# Changes to an antibody Fv against an Entamoeba histolytica coiled-coil protein

The target was a coiled-coil protein from Entamoeba histolytica, or possibly one domain of it: MVGLSKADVRRTFKTYAMGKNVITVDDAYEMFRDMDDGFKKTIDEFKVDFEQFDENKDEVLDVEEVWKLYKHYYPDEEY

The starting Fv, with each chain numbered sequentially: VH: QVQLQESGAEVMKPGASVKISCKATGYTYTFLGAEWMKQRPGGGLEYIGEINDKKGESYYNEKFKGKATFTADTSSNTAYMQLSSLTSEDSAVYYCARTFIQVDYWGQGTTLTVSS VL: DIELTQSPATLSVTPGDSVSLSCRASQSVEDDLHWYQQKSHEPPRLLIKYMNERESGIPSRFSGSGSGTDFTLSINSVETEDFGMYFCGQDYDYLTTFGGGTKLEIK

In silico complex, binder last:
């Protein structure tokens, strides 16, 4: 399901964060696969992309970084 | 269509334990999580916590640590909440809810009455 | 814990009236404020997410507005099916809390 709003992505992020404000690469991978049935990246390919948005290199992303990663995969959408 | 079916109403004595179930049907995606809420007479809503059955992780509101325990059975798509050491303060309607990306689903509620 | 204070506790209106329900947070929750409707003997239903985004299937007569600590749910031309309880909820700090509710009842 692509073309999600920022609110939809934030809501999904919170489901995976489980009371934290960041998610790991493994959690993010499962999140993106759940958001898009046609998501074709392997975990290794996804990790490369994930790391580009991990600005402080702590191997987690916050919700704003996840939103930027989402827009990276689905550019030119109305947001 | 996704439906959440909670177990039936319970009448319990103080000191007992009860286990409430929340079964999802019509679900075709990965289970994203189950949240639990308490609603007392008078309408006040409280968040108890949540479980992610895929990760096997639970998060509890501090008020409910030691009172509530979450488990799940992925093969039956069912989440459980156990309430222990029941008192009259536990009398309430308990809801499960599950987030599916663009839609929230809520169970019908389980009424718990704790009386002597 | 972030406290949400809803007012008024009860609104008595005639179908066709327009109403506003208030929710005030004890500290800023940015736009992480959500509105729920609960009819008698039913579970809550999400109406508005993130301050002003209608959930799928919610009629356009429902709208949300606000800022940081002050939030409003507006119902334009109340219909008979709209009577019931309305709650605000926040999850800004990842510990969800709810307001005490506003009862919308027929005058």
């Amino acid at each position: 399901m692509v073309g999600l709003s920022k609110a939809d992505v934030r809501r999904t992020f919170k489901t995976y964060a489980m009371g934290k404000n960041v998610i790991t690469v493994d959690d993010a991978y499962e999140m993106f696969r759940d958001m898009d049935d046609g998501f074709k990246k392997t975990i290794d390919e996804f990790k490369v992309d994930f790391e580009q948005f991990d600005e402080n290199k702590d191997e987690v992303l916050d919700v704003e970084e996840v939103w930027k990663l989402y827009k990276h995969y689905y550019p030119d959408e109305e947001y | 269509q996704v439906q959440l079916q909670e177990s039936g109403a319970e009448v319990m004595k103080p000191g007992a334990s009860v286990k409430i179930s929340c079964k999802a049907t019509g679900y075709t995606y990965t289970f994203l999580g189950a949240e639990w809420m308490k609603q007392r007479p008078g309408g006040g809503l409280e968040y108890i916590g949540e479980i992610n059955d895929k990760k096997g992780e639970s998060y509890y509101n501090e008020k409910f640590k030691g009172k509530a325990t979450f488990t799940a059975d992925t093969s039956s798509n069912t989440a459980y909440m156990q309430l222990s050491s029941l008192t009259s303060e536990d009398s309430a309607v308990y809801y499960c809810a599950r987030t599916f990306i663009q839609v929230d689903y809520w169970g019908q509620g389980t009424t718990l009455t704790v009386s002597s | 814990d972030i406290e949400l204070t809803q007012s008024p506790a009860t609104l008595s209106v005639t179908p066709g009236d327009s109403v506003s329900l208030s929710c005030r947070a004890s500290q800023s929750v940015e736009d992480d404020l959500h509105w729920y409707q609960q009819k008698s003997h039913e579970p809550p239903r999400l109406l508005i997410k993130y301050m002003n985004e209608r959930e799928s299937g919610i009629p356009s007569r429902f709208s949300g507005s606000g800022s940081g600590t002050d939030f409003t749910l507006s119902i334009n031309s109340v219909e008979t099916e709209d009577f019931g309880m309305y709650f605000c909820g926040q999850d800004y700090d990842y510990l969800t809390t709810f307001g005490g509710g506003t009862k919308l009842e027929i005058k």

All structures and binding outcomes described here were computed, and none was measured in an assay.

1. The first step was heavy Y59K+D104Q. Heavy Y59, in CDR-H2, lay against target M18 and G19, and heavy D104, in CDR-H3, formed a salt bridge with target R11. In this variant, the predicted bond with the target was stronger than in the starting design, so it became the reference, the design on which further changes were built. The lysine kept the M18 contact, the glutamine only grazed R11, and light K49 and E53 picked up target R11 and S5, respectively. These light-chain contacts may have offset the lost bridge, but neither change was tested alone.

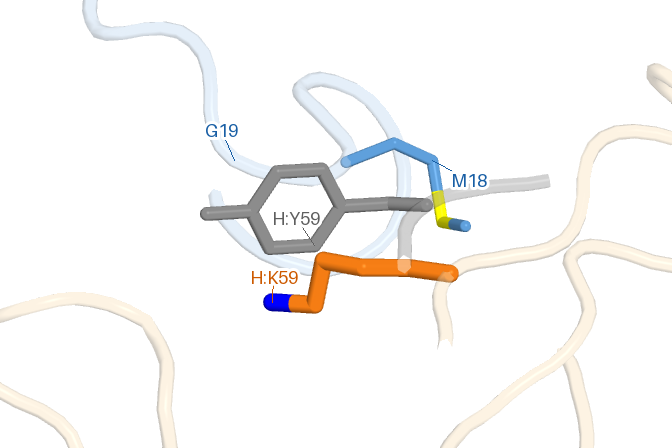
Heavy Y59K beside target M18 and G19, with the old side chain in gray, the new one in orange and the target's residues in blue. In every panel, a dashed line is a polar contact in that particular model; the discussion ignores those that don't recur across predictions.

2. Next came heavy G33S+E57D+V103E. Heavy G33 had no steady partner, while heavy E57 and V103 brushed target M18 and R11, respectively. The triple substitution enhanced predicted affinity and became the reference. The serine just reached target T15, both new acids remained marginal, and heavy K55 lost its hydrogen bond to the target Y16 backbone. Extra negative charge near R11 may have helped, though the contacts offered no clear explanation.

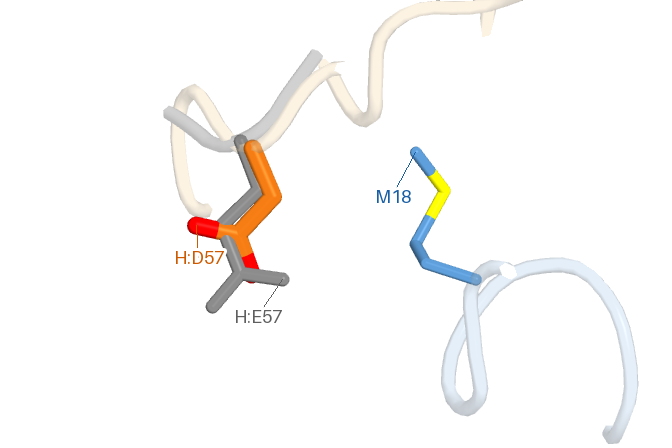
Heavy E57D next to target M18.

3. Heavy L32P+I101L altered two hydrophobic residues. Heavy L32, in CDR-H1, rested on target T15, Y16 and D34, and heavy I101, in CDR-H3, on target L4, T12, D34 and M35. Introducing the pair lowered predicted affinity, and it was dropped. Both positions lost D34, and the new leucine exchanged T12 for target M1. Proline's backbone constraint or leucine's different branching could have spoiled the fit.

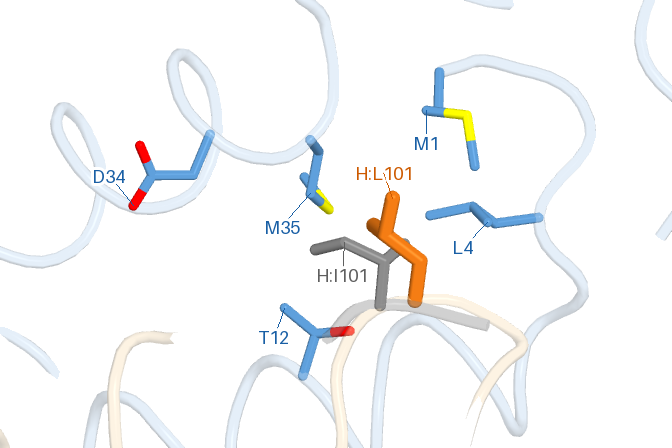
Heavy I101L among target M1, L4, T12, D34 and M35.

4. In heavy N52H+S58T+I101V, the original asparagine contacted target M18, the serine skimmed it, and the isoleucine sat among target L4, T12, D34 and M35. For this binder, the modelled association was favored over the reference, and all three changes were carried forward. The histidine lay against target T15 and Y16, while the valine retained L4, M35 and a backbone hydrogen bond to target R11. The ring plausibly suited that helical surface, and a smaller beta-branched residue seemed sufficient for the hydrophobic patch, but their contributions could not be separated.

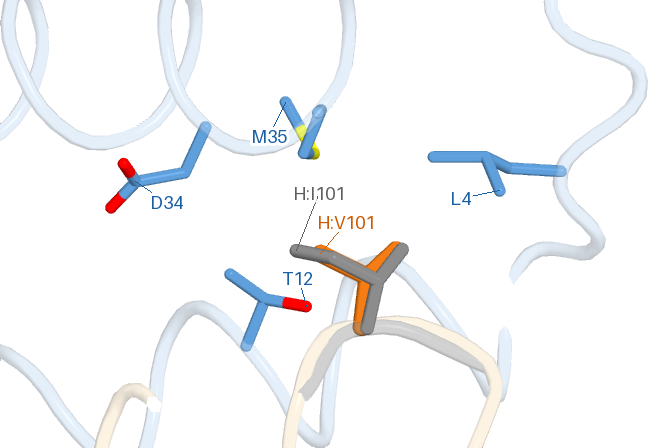
Heavy I101V with target L4, T12, D34 and M35.

5. Heavy K59Y was combined with light Y94G+T96L in CDR-L3. Heavy K59 touched target M18, light Y94 touched target G19, and light T96 had no lasting contact. Against the reference, the variant tied on predicted affinity and was not kept. The restored heavy tyrosine covered M18 and G19, the glycine hardly reached G19, and the leucine stayed clear. Gains and losses along this target loop may have cancelled.

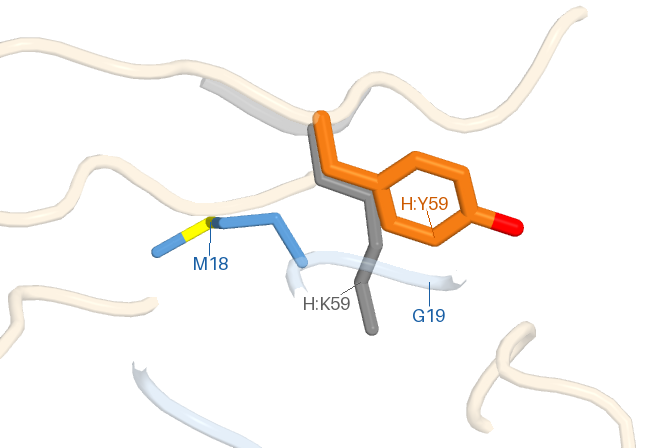
Heavy K59Y beside target M18 and G19.

6. This step joined heavy E50M to light K49W+Y92W. Heavy E50 contacted target M18, and light Y92 grazed target K14. Light K49, a framework residue, lay against target A7 and R11 and formed a salt bridge with target D8. The computed bond with the target was weaker than in the reference, which stood. The methionine added target T15 and light W49 covered A7, D8 and R11, but the bridge disappeared, as did the backbone hydrogen bonds from heavy V101 and Q102 to R11. A bulky ring there may have disturbed CDR-H3.

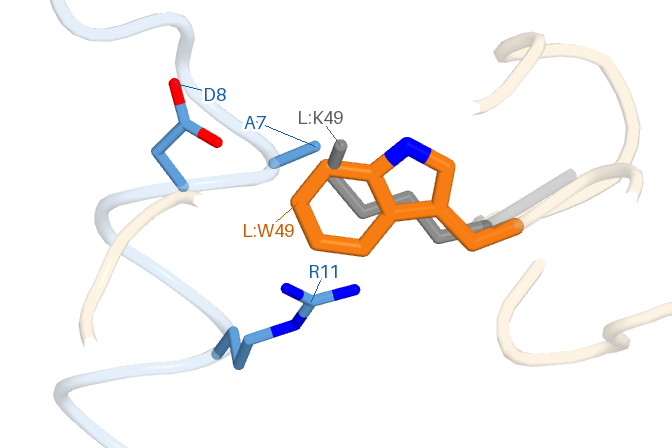
Light K49W with target A7, D8 and R11.

7. Light K49I+E55I+Y92R replaced the lysine paired with target D8, the CDR-L2 glutamate paired with target R11, and the tyrosine skirting target K14. These substitutions reduced predicted affinity and were discarded. Light I49 still lay against target A7 and R11, but both salt bridges were gone, and light R92 found no steady partner. Removing an acid and adding an arginine probably suited this basic target helix poorly.

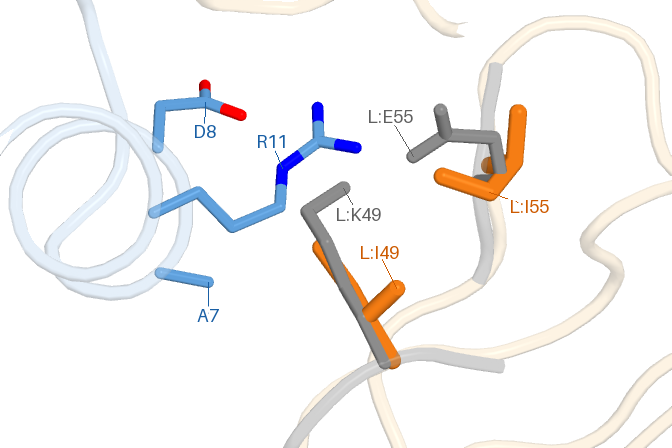
Light K49I+E55I near target A7, D8 and R11.

8. Heavy L32R+H52W+Q104V followed. The leucine had contacted target Y16 and D34, the histidine target T15 and Y16, and the glutamine only the edge of target R11. The predicted association was strongly disfavored relative to the reference, and the changes were dropped. Yet the arginine formed salt bridges with target D27 and E30, and the tryptophan hydrogen-bonded to the T15 backbone and reached target M18. Meanwhile, heavy K59 lost M18 and heavy T99 lost R11, suggesting that the large side chains made their contacts at the expense of the surrounding fit.

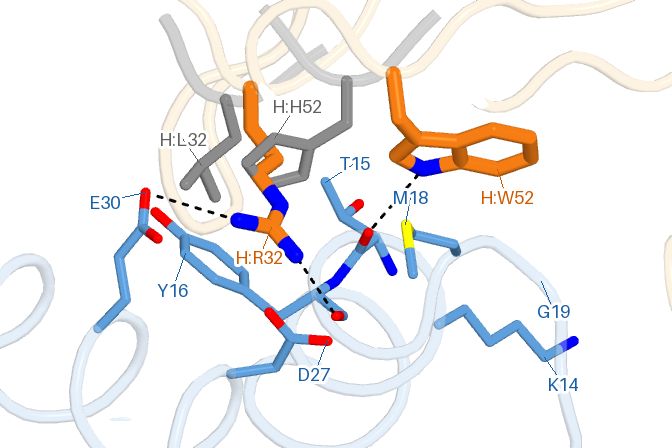
Heavy L32R+H52W with target residues including T15, Y16, M18, D27 and E30.

9. Before heavy L32V+F100L+Q102R, the leucine touched target Y16 and shared target D34 with the phenylalanine. The glutamine lay on target L4 and hydrogen-bonded to target D8 and, through its backbone, to target R11. Against the reference, the variant lost on predicted affinity and was set aside. Heavy V32 and L100 both missed D34, while heavy R102 kept L4 but traded its hydrogen bonds for one to the target V2 backbone. A looser hold of CDR-H3 on D8 and R11 was one plausible cause.

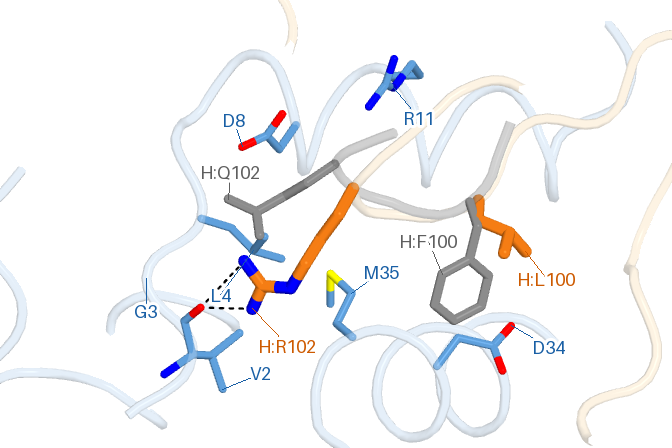
Heavy F100L+Q102R with target residues including V2, L4, D8, R11 and D34.

10. Heavy F31D+K59Y changed a CDR-H1 phenylalanine with no steady contact and the lysine resting on target M18. The modelled bond was about as strong as in the reference, which was retained. The aspartate stayed off the target, and the tyrosine again covered M18 and G19. Hydrogen bonds from the heavy V101 backbone to target R11 and from heavy Q102 to target D8 vanished, so either they were dispensable or new packing, such as light Y94 against target K14, compensated.

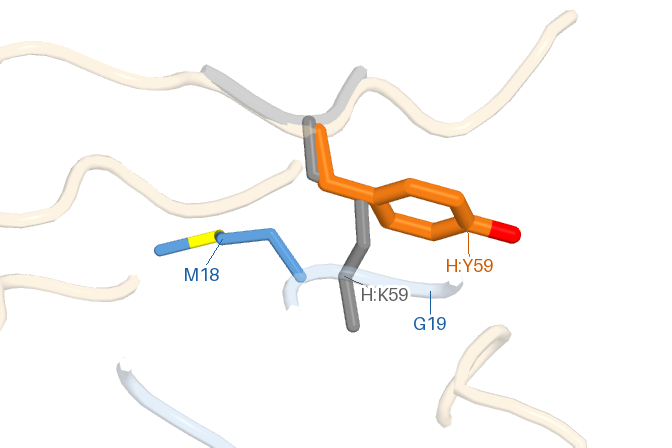
Heavy K59Y shown with target M18 and G19.

11. Heavy K59Y+Q102I paired the same change beside target M18 with replacement of the glutamine that engaged target L4, D8 and R11. The double substitution reduced predicted affinity and was not adopted. The tyrosine contacted M18, while the isoleucine merely leaned on D8, and the backbone bonds from heavy positions 101 and 102 to R11 were lost. Since heavy K59Y had appeared in two neutral variants, suspicion fell on the isoleucine, whose nonpolar, branched side chain may have shifted the loop.

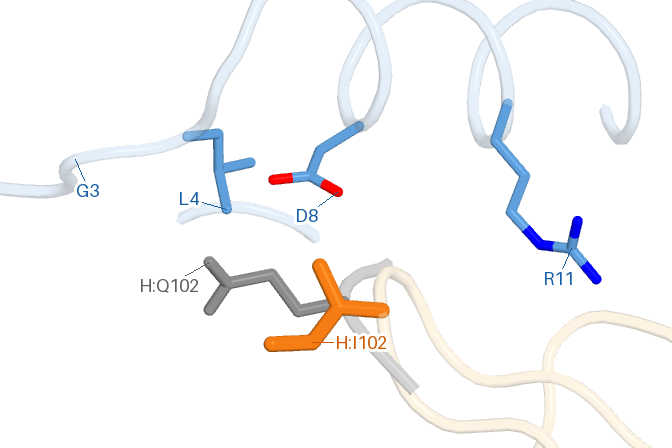
Heavy Q102I beside target G3, L4, D8 and R11.

12. Heavy T30K+F31D involved two CDR-H1 residues without persistent target contacts. Introducing them kept predicted affinity about level, and the reference stayed. The lysine only brushed target D34 and the aspartate made no lasting contact, consistent with tolerant positions at the rim. Heavy Q102 again lost its hydrogen bond to target D8 without evident cost.

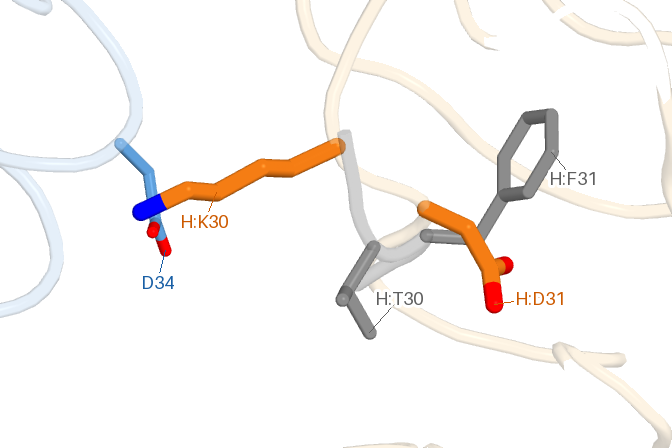
Heavy T30K+F31D near target D34.

13. Heavy F100Y came with light Y50K+E53D. Heavy F100 touched target D34; in CDR-L2, light Y50 covered target A7, R10 and R11, and light E53 touched A7 and hydrogen-bonded to target S5. The computed association was disfavored relative to the reference, so nothing was kept. The new tyrosine bonded to the D34 backbone and the aspartate retained S5, but light K50 brought positive charge close to R10, which lost its salt bridge to light D31. Repulsion in place of aromatic packing seemed the likeliest cause.

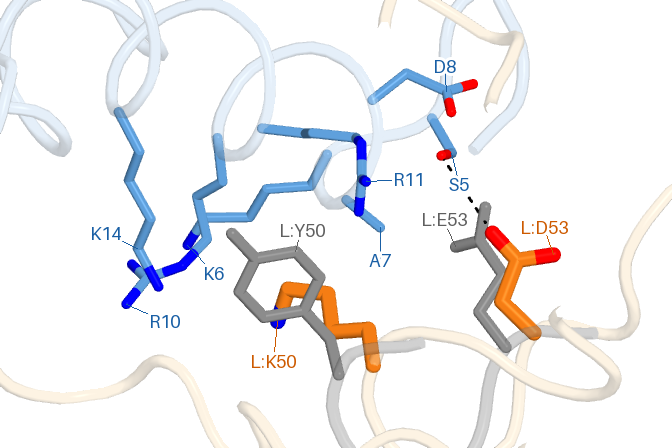
Light Y50K+E53D with target residues including S5, K6, A7, R10 and R11.

14. Heavy K54E+F100S was tried with light D31E. Heavy K54 formed a salt bridge with target D34, heavy F100 rested on that aspartate, and light D31, in CDR-L1, paired with target R10. The variant tied on predicted affinity and did not replace the reference. Both heavy positions let go of D34, whereas light E31 preserved the R10 bridge and light Y50 gained target K14. Those contacts with D34 therefore appeared expendable.

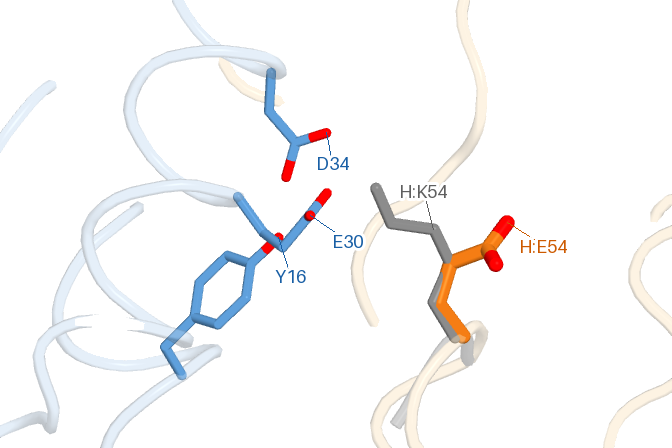
Heavy K54E with target Y16, E30 and D34.

15. Heavy L32Y and light K49S changed the leucine against target Y16 and D34 and the lysine against target A7, D8 and R11. The predicted bond was far weaker than in the reference, and both were discarded. The tyrosine hydrogen-bonded to target D27 and lay on target T15 and Y16, which heavy H52 no longer touched. The serine made only a hydrogen bond to R11. As in step 8, a large residue at heavy 32 may have displaced its neighbours, although lost packing at light 49 could also have contributed.

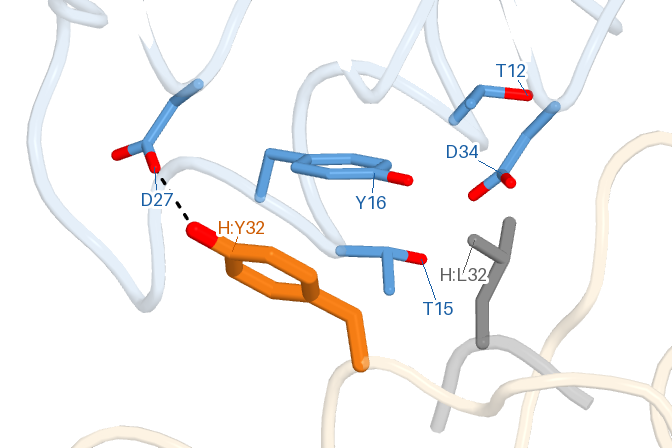
Heavy L32Y among target T12, T15, Y16, D27 and D34.

16. Heavy T58F and light K49L replaced a threonine at the fringe of target M18 and the lysine bridging to target D8. The pair was roughly neutral for predicted affinity, leaving the reference in place. The phenylalanine remained peripheral, and the leucine contacted only target A7. The D8 salt bridge thus seemed unnecessary, making its loss alone an unlikely explanation for steps 6, 7 and 15.

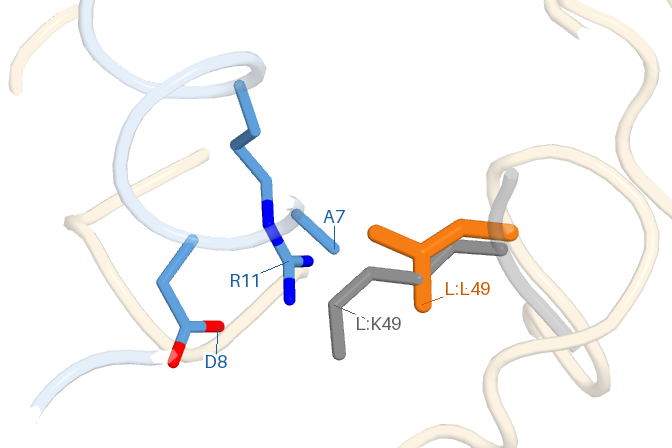
Light K49L beside target A7, D8 and R11.

17. Light E55M+Y92F changed the glutamate paired with target R11 and the tyrosine grazing target K14. Introducing them lowered predicted affinity, and they were not kept. The phenylalanine still grazed K14, but the methionine had no steady contact. Target R11 lost both that salt bridge and its bond to the heavy Q102 backbone, though it gained a hydrogen bond from heavy T99. Together with step 7, this pointed to the missing acid, with the caveat that light Y92 changed both times.

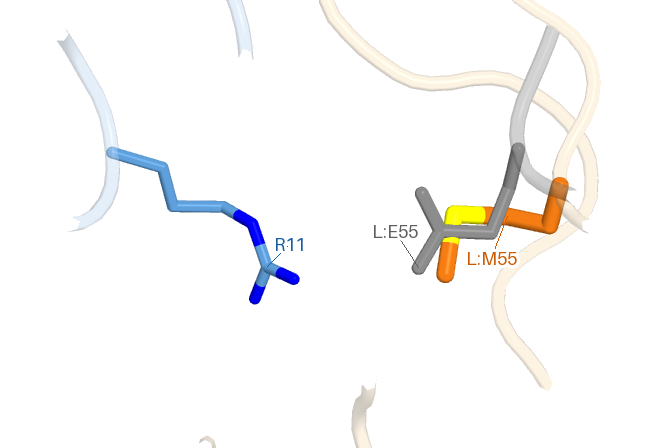
Light E55M near target R11.

The best design overall came from step 4 and was predicted to bind far better than the start. It carried heavy G33S+N52H+E57D+S58T+Y59K+I101V+V103E+D104Q, with the light chain unchanged.

Its sequence: VH: QVQLQESGAEVMKPGASVKISCKATGYTYTFLSAEWMKQRPGGGLEYIGEIHDKKGDTKYNEKFKGKATFTADTSSNTAYMQLSSLTSEDSAVYYCARTFVQEQYWGQGTTLTVSS VL: DIELTQSPATLSVTPGDSVSLSCRASQSVEDDLHWYQQKSHEPPRLLIKYMNERESGIPSRFSGSGSGTDFTLSINSVETEDFGMYFCGQDYDYLTTFGGGTKLEIK

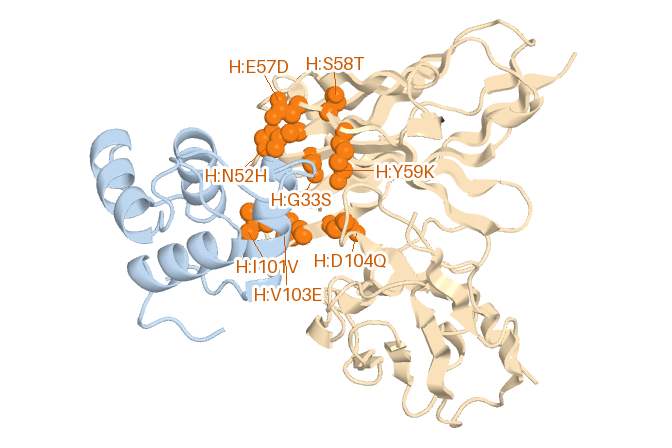
The whole final complex, with the target in pale blue, the binder in pale orange and the side chains that differ from the start as orange spheres.

The predictions favored a binder that met the target's basic helix, at R10, R11 and K14, with acids at light 31, 32, 55 and 91 and an aromatic ring at light 50. Target R11 looked central. Its bridge to heavy D104 could be spared, but every variant that lost its bridge to light E55 or its bond to the heavy Q102 backbone fared worse. On the heavy chain, the predictions favored glutamine at 102, a compact hydrophobic residue at 101 against target L4 and M35, and leucine at 32 with histidine at 52 around target T15 and Y16. Heavy 30, 31, 54, 58, 59 and 100 appeared more tolerant, and light 49 accepted leucine as well as lysine.

The predictions argued against replacing heavy L32, especially with something large, and against positive charge at light 50 or a nonpolar residue at light 55. Because changes always came in groups, these preferences remained inferences. New polar contacts were a poor guide by themselves, since the two variants with the largest predicted losses both gained them while giving up packing nearby.